# Designing a minibinder against a GntR family regulator

The target is a GntR family transcriptional regulator from Micromonosporaceae, possibly a single domain of it.

Target sequence: MHAIETAIESGELKPGDRLPSTAQLSDQYDCSPPTVRQALSRLQERGVLQGHQGRGVYVTEAPK

Starting binder sequence: SSMAEIKRYQDKGQFYAQMIPGDLEYLQKKHPGDKTLKAIARKGDAAAKEYLKIVDDIAAGKLSRKEQKAKLQKVLDKFEAIFAEIDAAHARLN

The predicted pose of the binder on its target:
Amino acid sequence: MHAIETAIESGELKPGDRLPSTAQLSDQYDCSPPTVRQALSRLQERGVLQGHQGRGVYVTEAPK
Amino acid sequence: SSMAEIKRYQDKGQFYAQMIPGDLEYLQKKHPGDKTLKAIARKGDAAAKEYLKIVDDIAAGKLSRKEQKAKLQKVLDKFEAIFAEIDAAHARLN
């Protein structure tokens, strides 16, 4: 799971970018979906990610 | 702090509500025609609508803080149950 956090923090994902879904990330990184959700929830709590109604999960445009 | 707690529950609900359609879109593309994914999607839509109504009722001043917390917690529990269904379908199909 550090790989996803590292990719965002390293700038591979830019503000406003849409993340792949939990299931897609689970397949891509060979991690269980609960593990992926835990990582994404931590990023959301830190203000790094946010959801948009009907649009999925995105890298936050503005810092928390 | 009860306001901060309500905000955390609302933010989590918004986040969860947005995760579900993405998972189902991905899985349905990989496994077109699977009836289980379609049924889960209908449950997800219903729960998201329930969440949005709770948010509307809070904004309209219709709910005490105790009611806000209880209703938000209930819909969060529904989202977690739907995640479990998605995970089971994902494992079965993958």

All structures and binding effects described here are computed predictions, not measurements.

## 1. Lys30Arg

The binder's Lys30, on helix 1, forms a salt bridge with target Asp27. What does Lys30Arg do?

The design ranks about level with the start, which remains the running best. Arg30 keeps the positive charge but makes no lasting target contact, suggesting that this salt bridge contributes little.

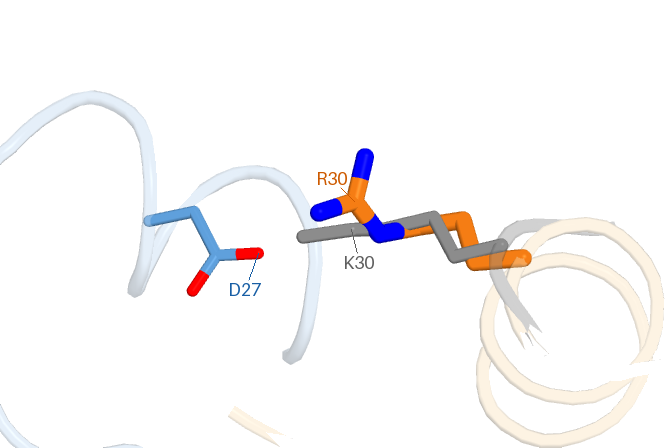
Lys30Arg and target Asp27, with the old side chain in gray, the new one in orange and the target in blue. These views use one predicted model apiece and draw its polar contacts as dashes; some don't hold up in repeat predictions, and the text doesn't count them.

## 2. Phe15Gln, Gln18Leu and Tyr26His

On binder helix 1, Phe15 rests against target Leu40, Gln44, Leu49, Gln50 and Val57. Binder Gln18 hydrogen-bonds to the target backbone at Gly54 and Arg55, and binder Tyr26 to target Asp27. How do Phe15Gln, Gln18Leu and Tyr26His fare together?

They bring a large predicted loss and are dropped. The binder cannot be placed reliably, so its new contacts are unknown. Removing both aromatic packing and hydrogen-bonding groups is a plausible cause, but no single substitution can be blamed.

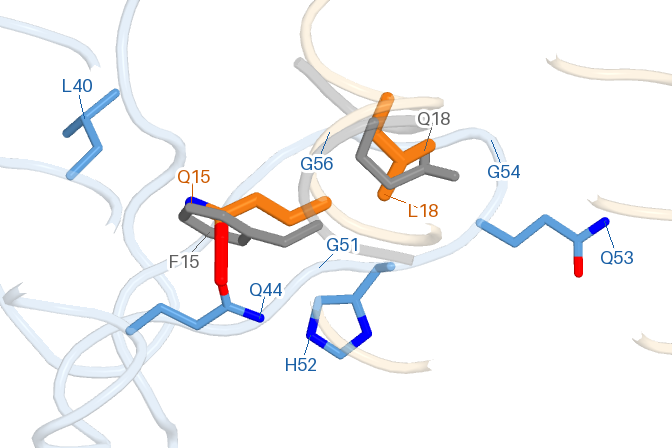
Gln18Leu and Phe15Gln with target Leu40, Gln44, Gly51, Gly54 and Gly56.

## 3. Gln14Ser

Binder Gln14, on helix 1, hydrogen-bonds to the backbone of target Gly51. What follows from Gln14Ser?

The ranking hardly moves, and Gln14 stays. The shorter serine only grazes target Gly51, while binder Gln18 gains a hydrogen bond to the backbone of target His52, which may compensate.

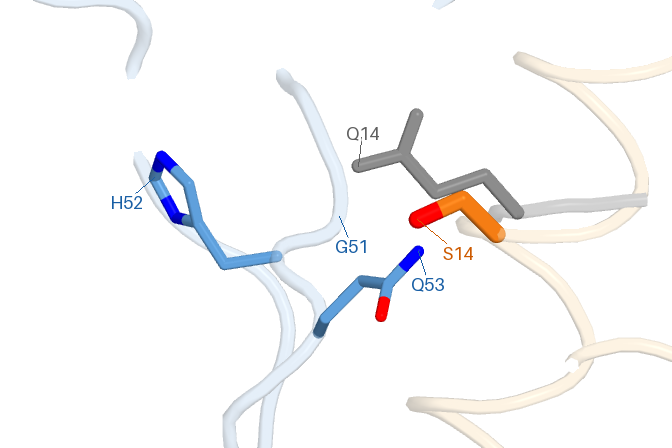
Gln14Ser with target Gly51, His52 and Gln53.

## 4. Asp23Phe and Leu52Tyr

Binder Asp23, on helix 1, hydrogen-bonds to the backbone of target Thr22 and Ala23, while binder Leu52, on helix 2, has no consistent partner. What is the effect of Asp23Phe with Leu52Tyr?

The pair is computed to be unfavorable and is set aside. Phe23 lies against target Thr22, Ala23 and Pro33, and Tyr52 reaches target Gln53. Aspartate suits the exposed backbone NH groups at the start of a helix, and a phenyl ring cannot replace those hydrogen bonds. That may explain the loss, though neither substitution is tested alone.

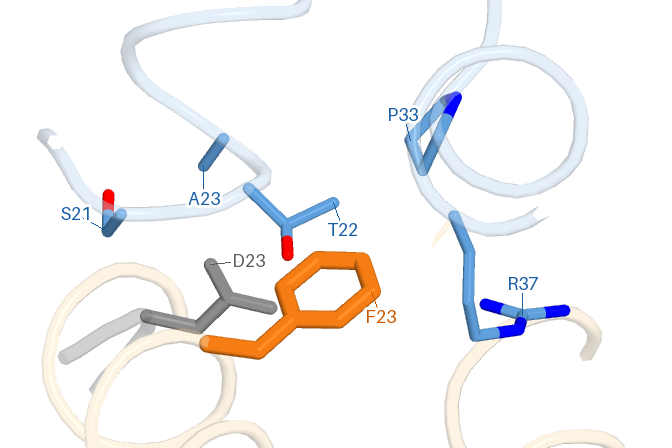
Asp23Phe with target Ser21, Thr22, Ala23, Pro33 and Arg37.

## 5. Gln14Glu and Tyr16Asp

On binder helix 1, Gln14 bonds to the backbone of target Gly51, and Tyr16 brushes target Ser41. Where do Gln14Glu and Tyr16Asp leave the design?

It ranks far better and becomes the running best. Glu14 fits against target Gly51 and His52 and hydrogen-bonds to the backbone of target Gln53. Asp16 has no regular partner, though binder Lys12 gains a hydrogen bond to target Ser41. The new backbone bond may help, as may added negative charge near target Arg37, but the two contributions cannot be separated.

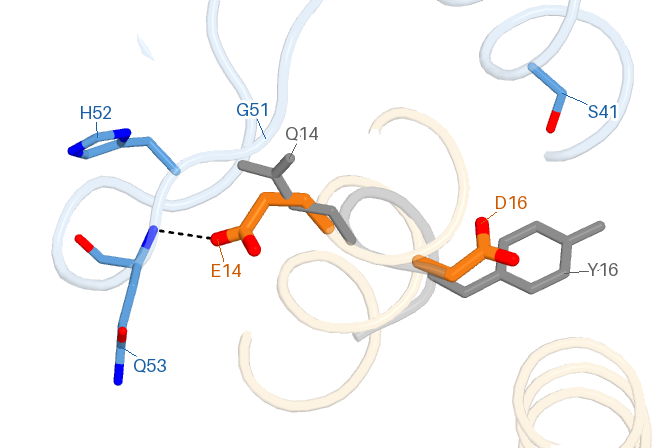
Gln14Glu and Tyr16Asp with target Ser41, Gly51, His52 and Gln53.

## 6. Asp11Glu

Binder Asp11, on helix 1, only just reaches target Gln44. What does Asp11Glu change?

The substitution is computed to be neutral and is not kept. Glu11 makes the same marginal contact, so side-chain length seems to matter little for an acid here.

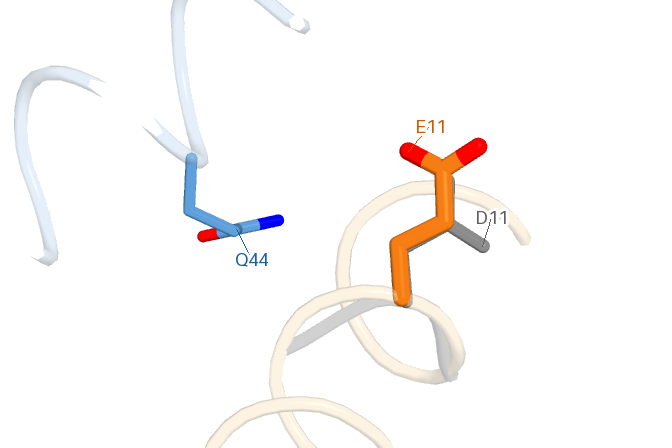
Asp11Glu with target Gln44.

## 7. Asp11Glu, Ile86Leu and His90Asp

Binder Asp11 grazes target Gln44. On binder helix 3, Ile86 has no lasting target contact, while His90 rests on target Ala23 and hydrogen-bonds to target Asp27. How does a design with Asp11Glu, Ile86Leu and His90Asp compare?

It underperforms in silico, so the running best stands. Glu11 and Leu86 behave like the residues they replace, but Asp90 loses the histidine's contacts and merely skims target Pro33. His90Asp is the likeliest cause, perhaps because target Asp27 repels another acid.

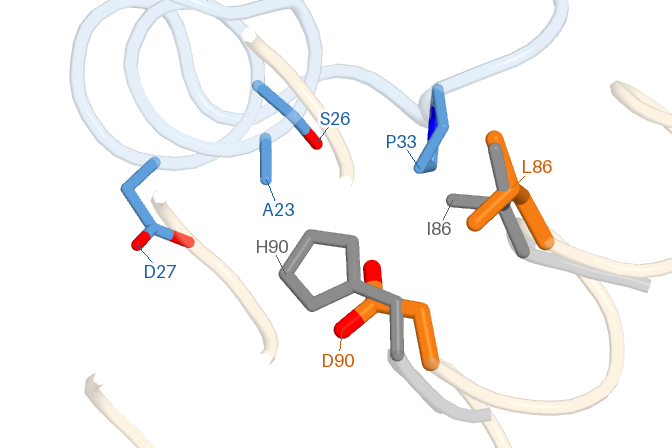
His90Asp and Ile86Leu with target Ala23, Ser26, Asp27 and Pro33.

## 8. Glu14Gln, Gln18Glu and Leu27Tyr

Along binder helix 1, Glu14 bonds to the backbone of target Gln53, Gln18 lies against target Gly51, His52 and Gly56, and Leu27 meets target Ala23. What comes of Glu14Gln, Gln18Glu and Leu27Tyr?

The result is a predicted loss, and none is retained. Glu18 hydrogen-bonds to the target backbone from Gly54 to Gly56, but Gln14 lacks the bond to target Gln53, and Tyr27 leaves target Ala23. These losses may outweigh the new bonds.

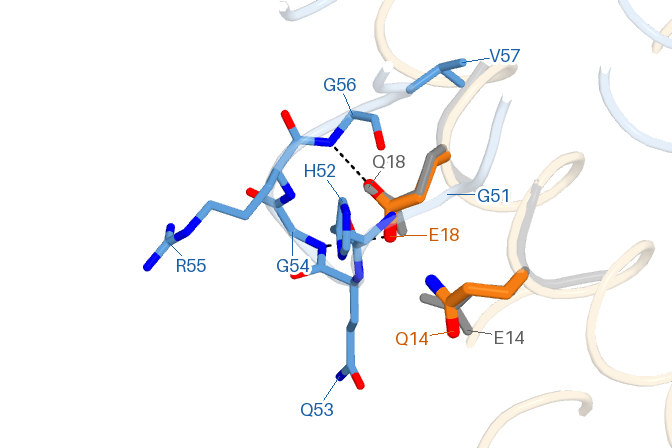
Gln18Glu and Glu14Gln with the target stretch from Gly51 to Val57.

## 9. Leu52Tyr, Phe83Met and Asp87Tyr

Binder Leu52 now brushes target Gln53. On binder helix 3, Phe83 leans on target Arg37, while Asp87 forms a salt bridge with that arginine and touches target Pro33. What happens with Leu52Tyr, Phe83Met and Asp87Tyr?

This design outperforms the running best in silico and replaces it. Tyr52 packs against target Gln53, Met83 stays on target Arg37, and Tyr87 spreads over target Thr22, Pro33, Pro34 and Arg37. Binder Asp16 now forms a salt bridge with the arginine. Aromatic rings often sit well on prolines, which may contribute, although the gain belongs to the three substitutions as a set.

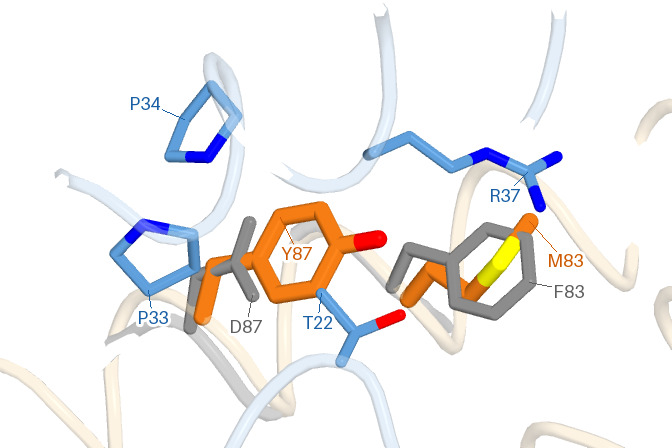
Asp87Tyr and Phe83Met with target Thr22, Pro33, Pro34 and Arg37.

## 10. Glu14Arg and Leu27Phe

Binder Glu14 engages target Gly51, His52 and Gln53, and binder Leu27 rests on target Ala23. How do Glu14Arg and Leu27Phe affect the ranking?

The design ranks far worse and is discarded. No dependable arrangement of the complex emerges to explain why. Arginine cannot accept a backbone hydrogen bond as glutamate can, and phenylalanine may crowd target Ala23, so either could be responsible.

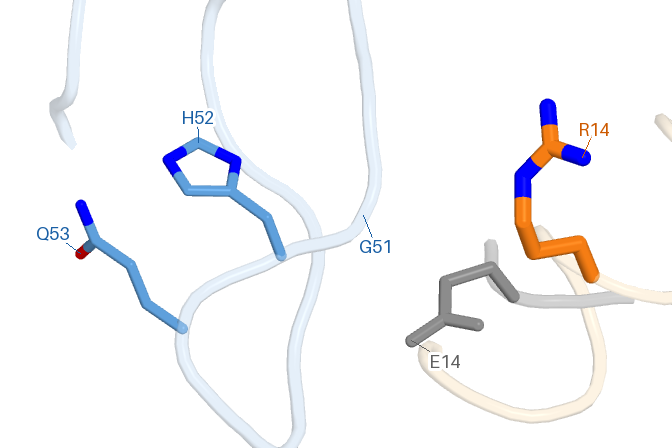
Glu14Arg with target Gly51, His52 and Gln53.

## 11. Glu14Gln, Asp16Asn and Tyr52Leu

In the binder, Glu14 bonds to the backbone of target Gln53, Tyr52 packs against the same residue, and Asp16 pairs with target Arg37. What do Glu14Gln, Asp16Asn and Tyr52Leu do together?

They are computed to be strongly unfavorable and are not adopted. Gln14 loses the backbone bond and Asn16 the salt bridge, whereas Leu52 still contacts target Gln53. This points to the neutralized acids as the likely cause, without showing which matters more.

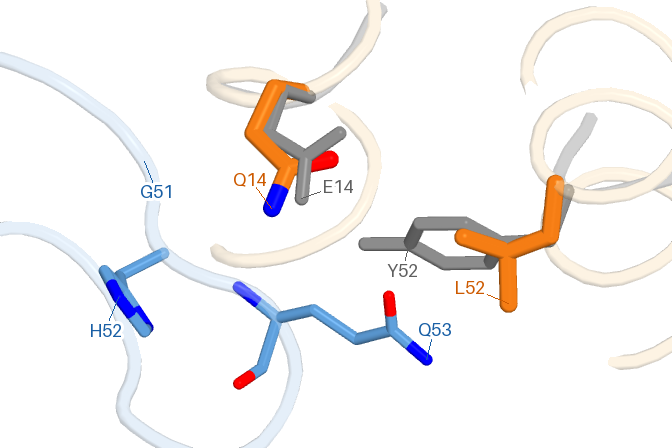
Glu14Gln and Tyr52Leu with target Gly51, His52 and Gln53.

## 12. His90Asp

Binder His90 now sits against target Ala23 and Pro33 and hydrogen-bonds to target Asp27. What does His90Asp do on its own?

It produces a large predicted loss, so His90 stays. Asp90 keeps only a faint contact with target Pro33, and binder Met19 and Asp23 both lose hold of target Ser21. As in design 7, replacing a hydrogen-bond partner of target Asp27 with a like charge probably unsettles the surrounding interface.

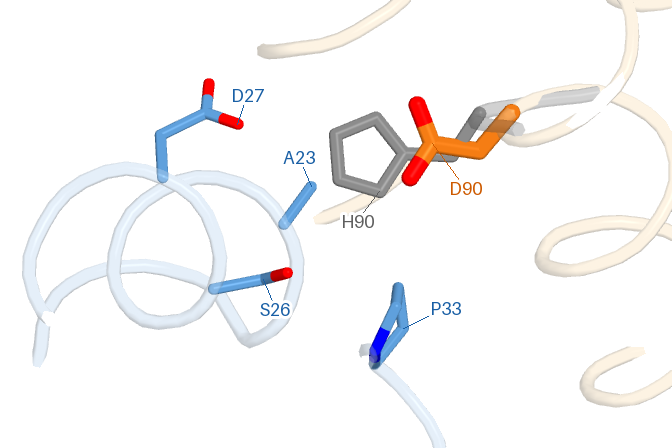
His90Asp with target Ala23, Ser26, Asp27 and Pro33.

## 13. Glu14Ser, Asp23Tyr and His90Ser

Binder Glu14 hydrogen-bonds to target Gln53, binder Asp23 to target Ser21, Thr22 and Ala23, and binder His90 to target Asp27. How does the combination of Glu14Ser, Asp23Tyr and His90Ser fare?

It underperforms by a wide margin in silico and is dropped. The binder's placement is too uncertain to assign contacts. The serines may be too short to reach the old partners, and tyrosine too bulky for the aspartate's site.

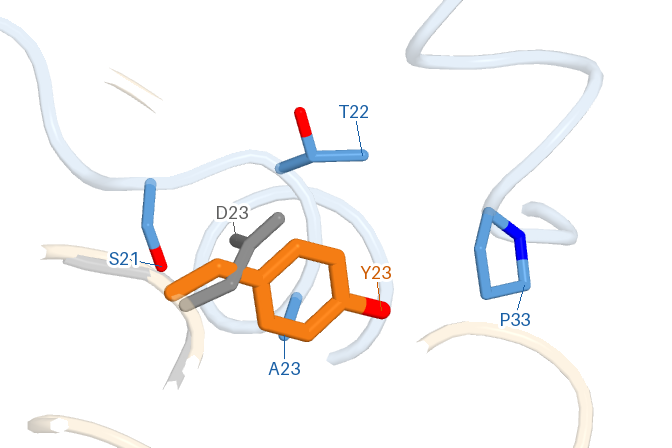
Asp23Tyr, overlaid on the earlier design's pose, with target Ser21, Thr22, Ala23 and Pro33.

## 14. Asp23Tyr, Met83Asp and Tyr87Trp

Binder Asp23 bonds to target Ser21, Thr22 and Ala23. Binder Met83 and Tyr87 both touch target Arg37, and the tyrosine also covers target Thr22, Pro33 and Pro34. What results from Asp23Tyr, Met83Asp and Tyr87Trp?

The predicted loss is large, and the running best is unchanged. Again there is no trustworthy pose. Every design so far that puts an aromatic ring at binder position 23 ranks worse, which implicates that position, though other substitutions always accompany it.

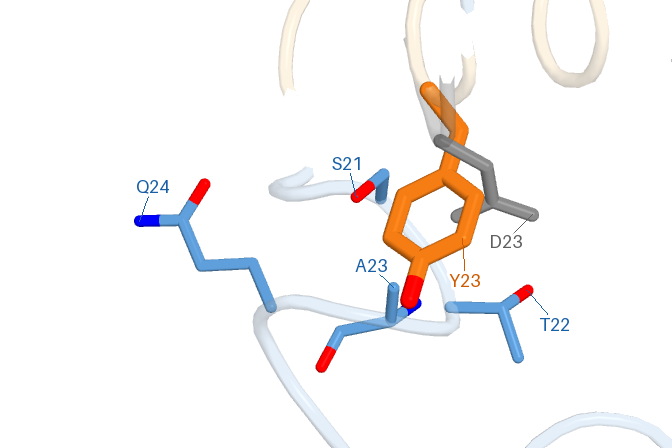
Asp23Tyr, overlaid on the earlier design's pose, with target Ser21, Thr22, Ala23 and Gln24.

## 15. Gly22Gln and Met83Thr

Binder Gly22, on helix 1, lightly touches target Ser21, and binder Met83 lies against target Arg37. Where does a design with Gly22Gln and Met83Thr rank?

It comes out about even with the running best and is not carried forward. Gln22 contacts target Arg18 and Ser21 and hydrogen-bonds to the backbone of target Leu19 and Val57, while Thr83 still meets target Arg37. The added contacts do not explain the flat result; the two substitutions might offset each other.

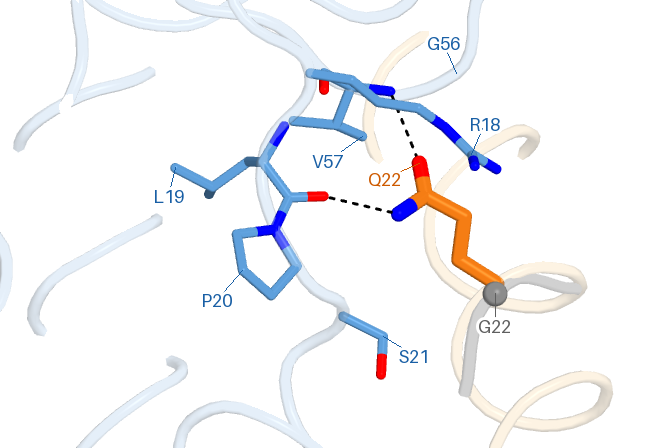
Gly22Gln with target Arg18, Leu19, Pro20, Ser21, Gly56 and Val57.

## 16. Pro21Glu

Binder Pro21 lies within helix 1 and has no regular contact with the target. What is the effect of Pro21Glu?

It gives a predicted gain, and this design becomes the running best. Glu21 has no regular target contact either. However, binder Gln18 gains a hydrogen bond to the backbone of target Gly56, and binder Met19 adds packing against target Thr22 and Leu40. Proline interrupts a helix's hydrogen bonding, so replacing it may let these neighbors settle more closely.

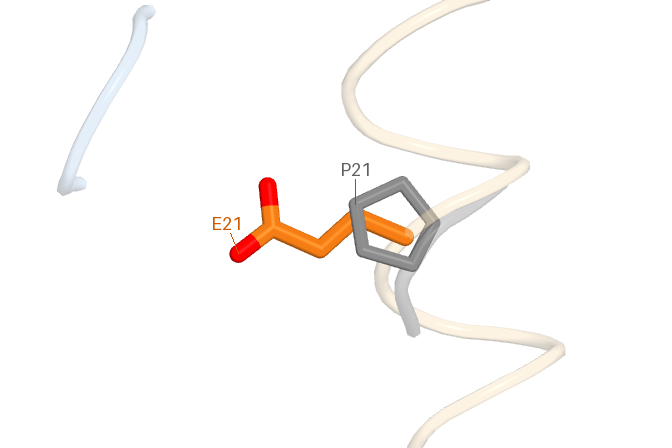
Pro21Glu, with no target residue near enough to be drawn.

## 17. Phe15Thr

Binder Phe15 nestles among target Leu40, Gln44, Leu49 and Val57. How does Phe15Thr compare?

It ranks worse, and Phe15 is retained. Thr15 still touches target Gln44 and Val57 and adds a hydrogen bond to the backbone of target Gly51, but reaches neither leucine. The new bond apparently cannot make up for the lost hydrophobic packing.

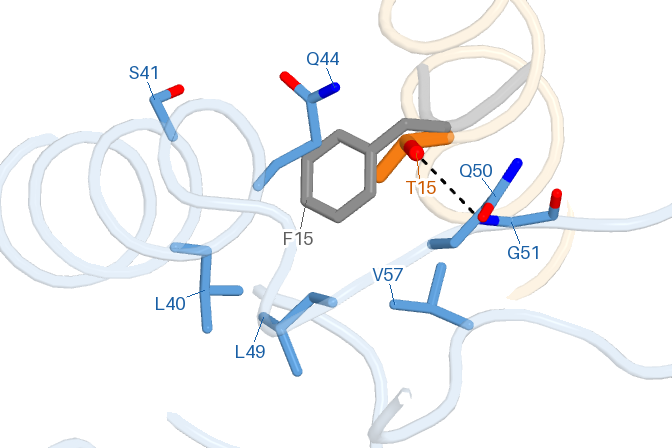
Phe15Thr with target Leu40, Gln44, Leu49, Gly51 and Val57.

## What this target wants from a binder

The overall best is design 16, which ranks far better than the start in silico and has a confidently predicted interface. It carries Gln14Glu, Tyr16Asp, Pro21Glu, Leu52Tyr, Phe83Met and Asp87Tyr.

Final binder sequence: SSMAEIKRYQDKGEFDAQMIEGDLEYLQKKHPGDKTLKAIARKGDAAAKEYYKIVDDIAAGKLSRKEQKAKLQKVLDKFEAIMAEIYAAHARLN

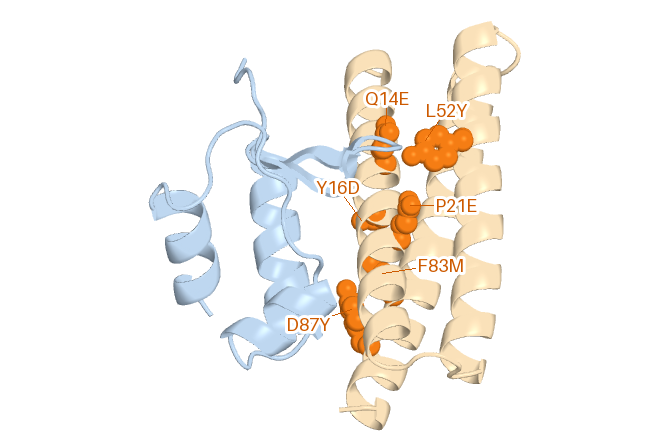
The whole final complex, with the target in pale blue, the binder in pale orange and side chains that differ from the start as orange spheres.

Binder helix 1 carries most of the modelled interface. The predictions favor a large hydrophobic side chain at position 15, where phenylalanine covers target Leu40, Leu49 and Val57, with binder Met19 alongside. They also favor acids with specific partners: Glu14 for the backbone of target Gln53, Asp16 for target Arg37, and Asp23 for target Ser21, Thr22 and Ala23. The evidence for these acids comes from combined substitutions. At binder position 21, glutamate is preferred to proline even without a direct contact.

On binder helix 3, the predictions favor histidine at position 90 as a hydrogen-bond partner for target Asp27. They also favor Tyr87 over target Pro33 and Pro34, as part of a set with binder Met83 and, on helix 2, Tyr52. Binder positions 11 and 30 appear indifferent to the conservative substitutions tried.

The clearest things to avoid in the binder are aspartate at position 90 and a small polar residue at 15. With less certainty, the predictions also argue against aromatic rings at 23, arginine at 14, and neutralizing 14 and 16 together. Extra hydrogen bonds do not by themselves ensure a predicted gain, especially when they come at the cost of existing packing.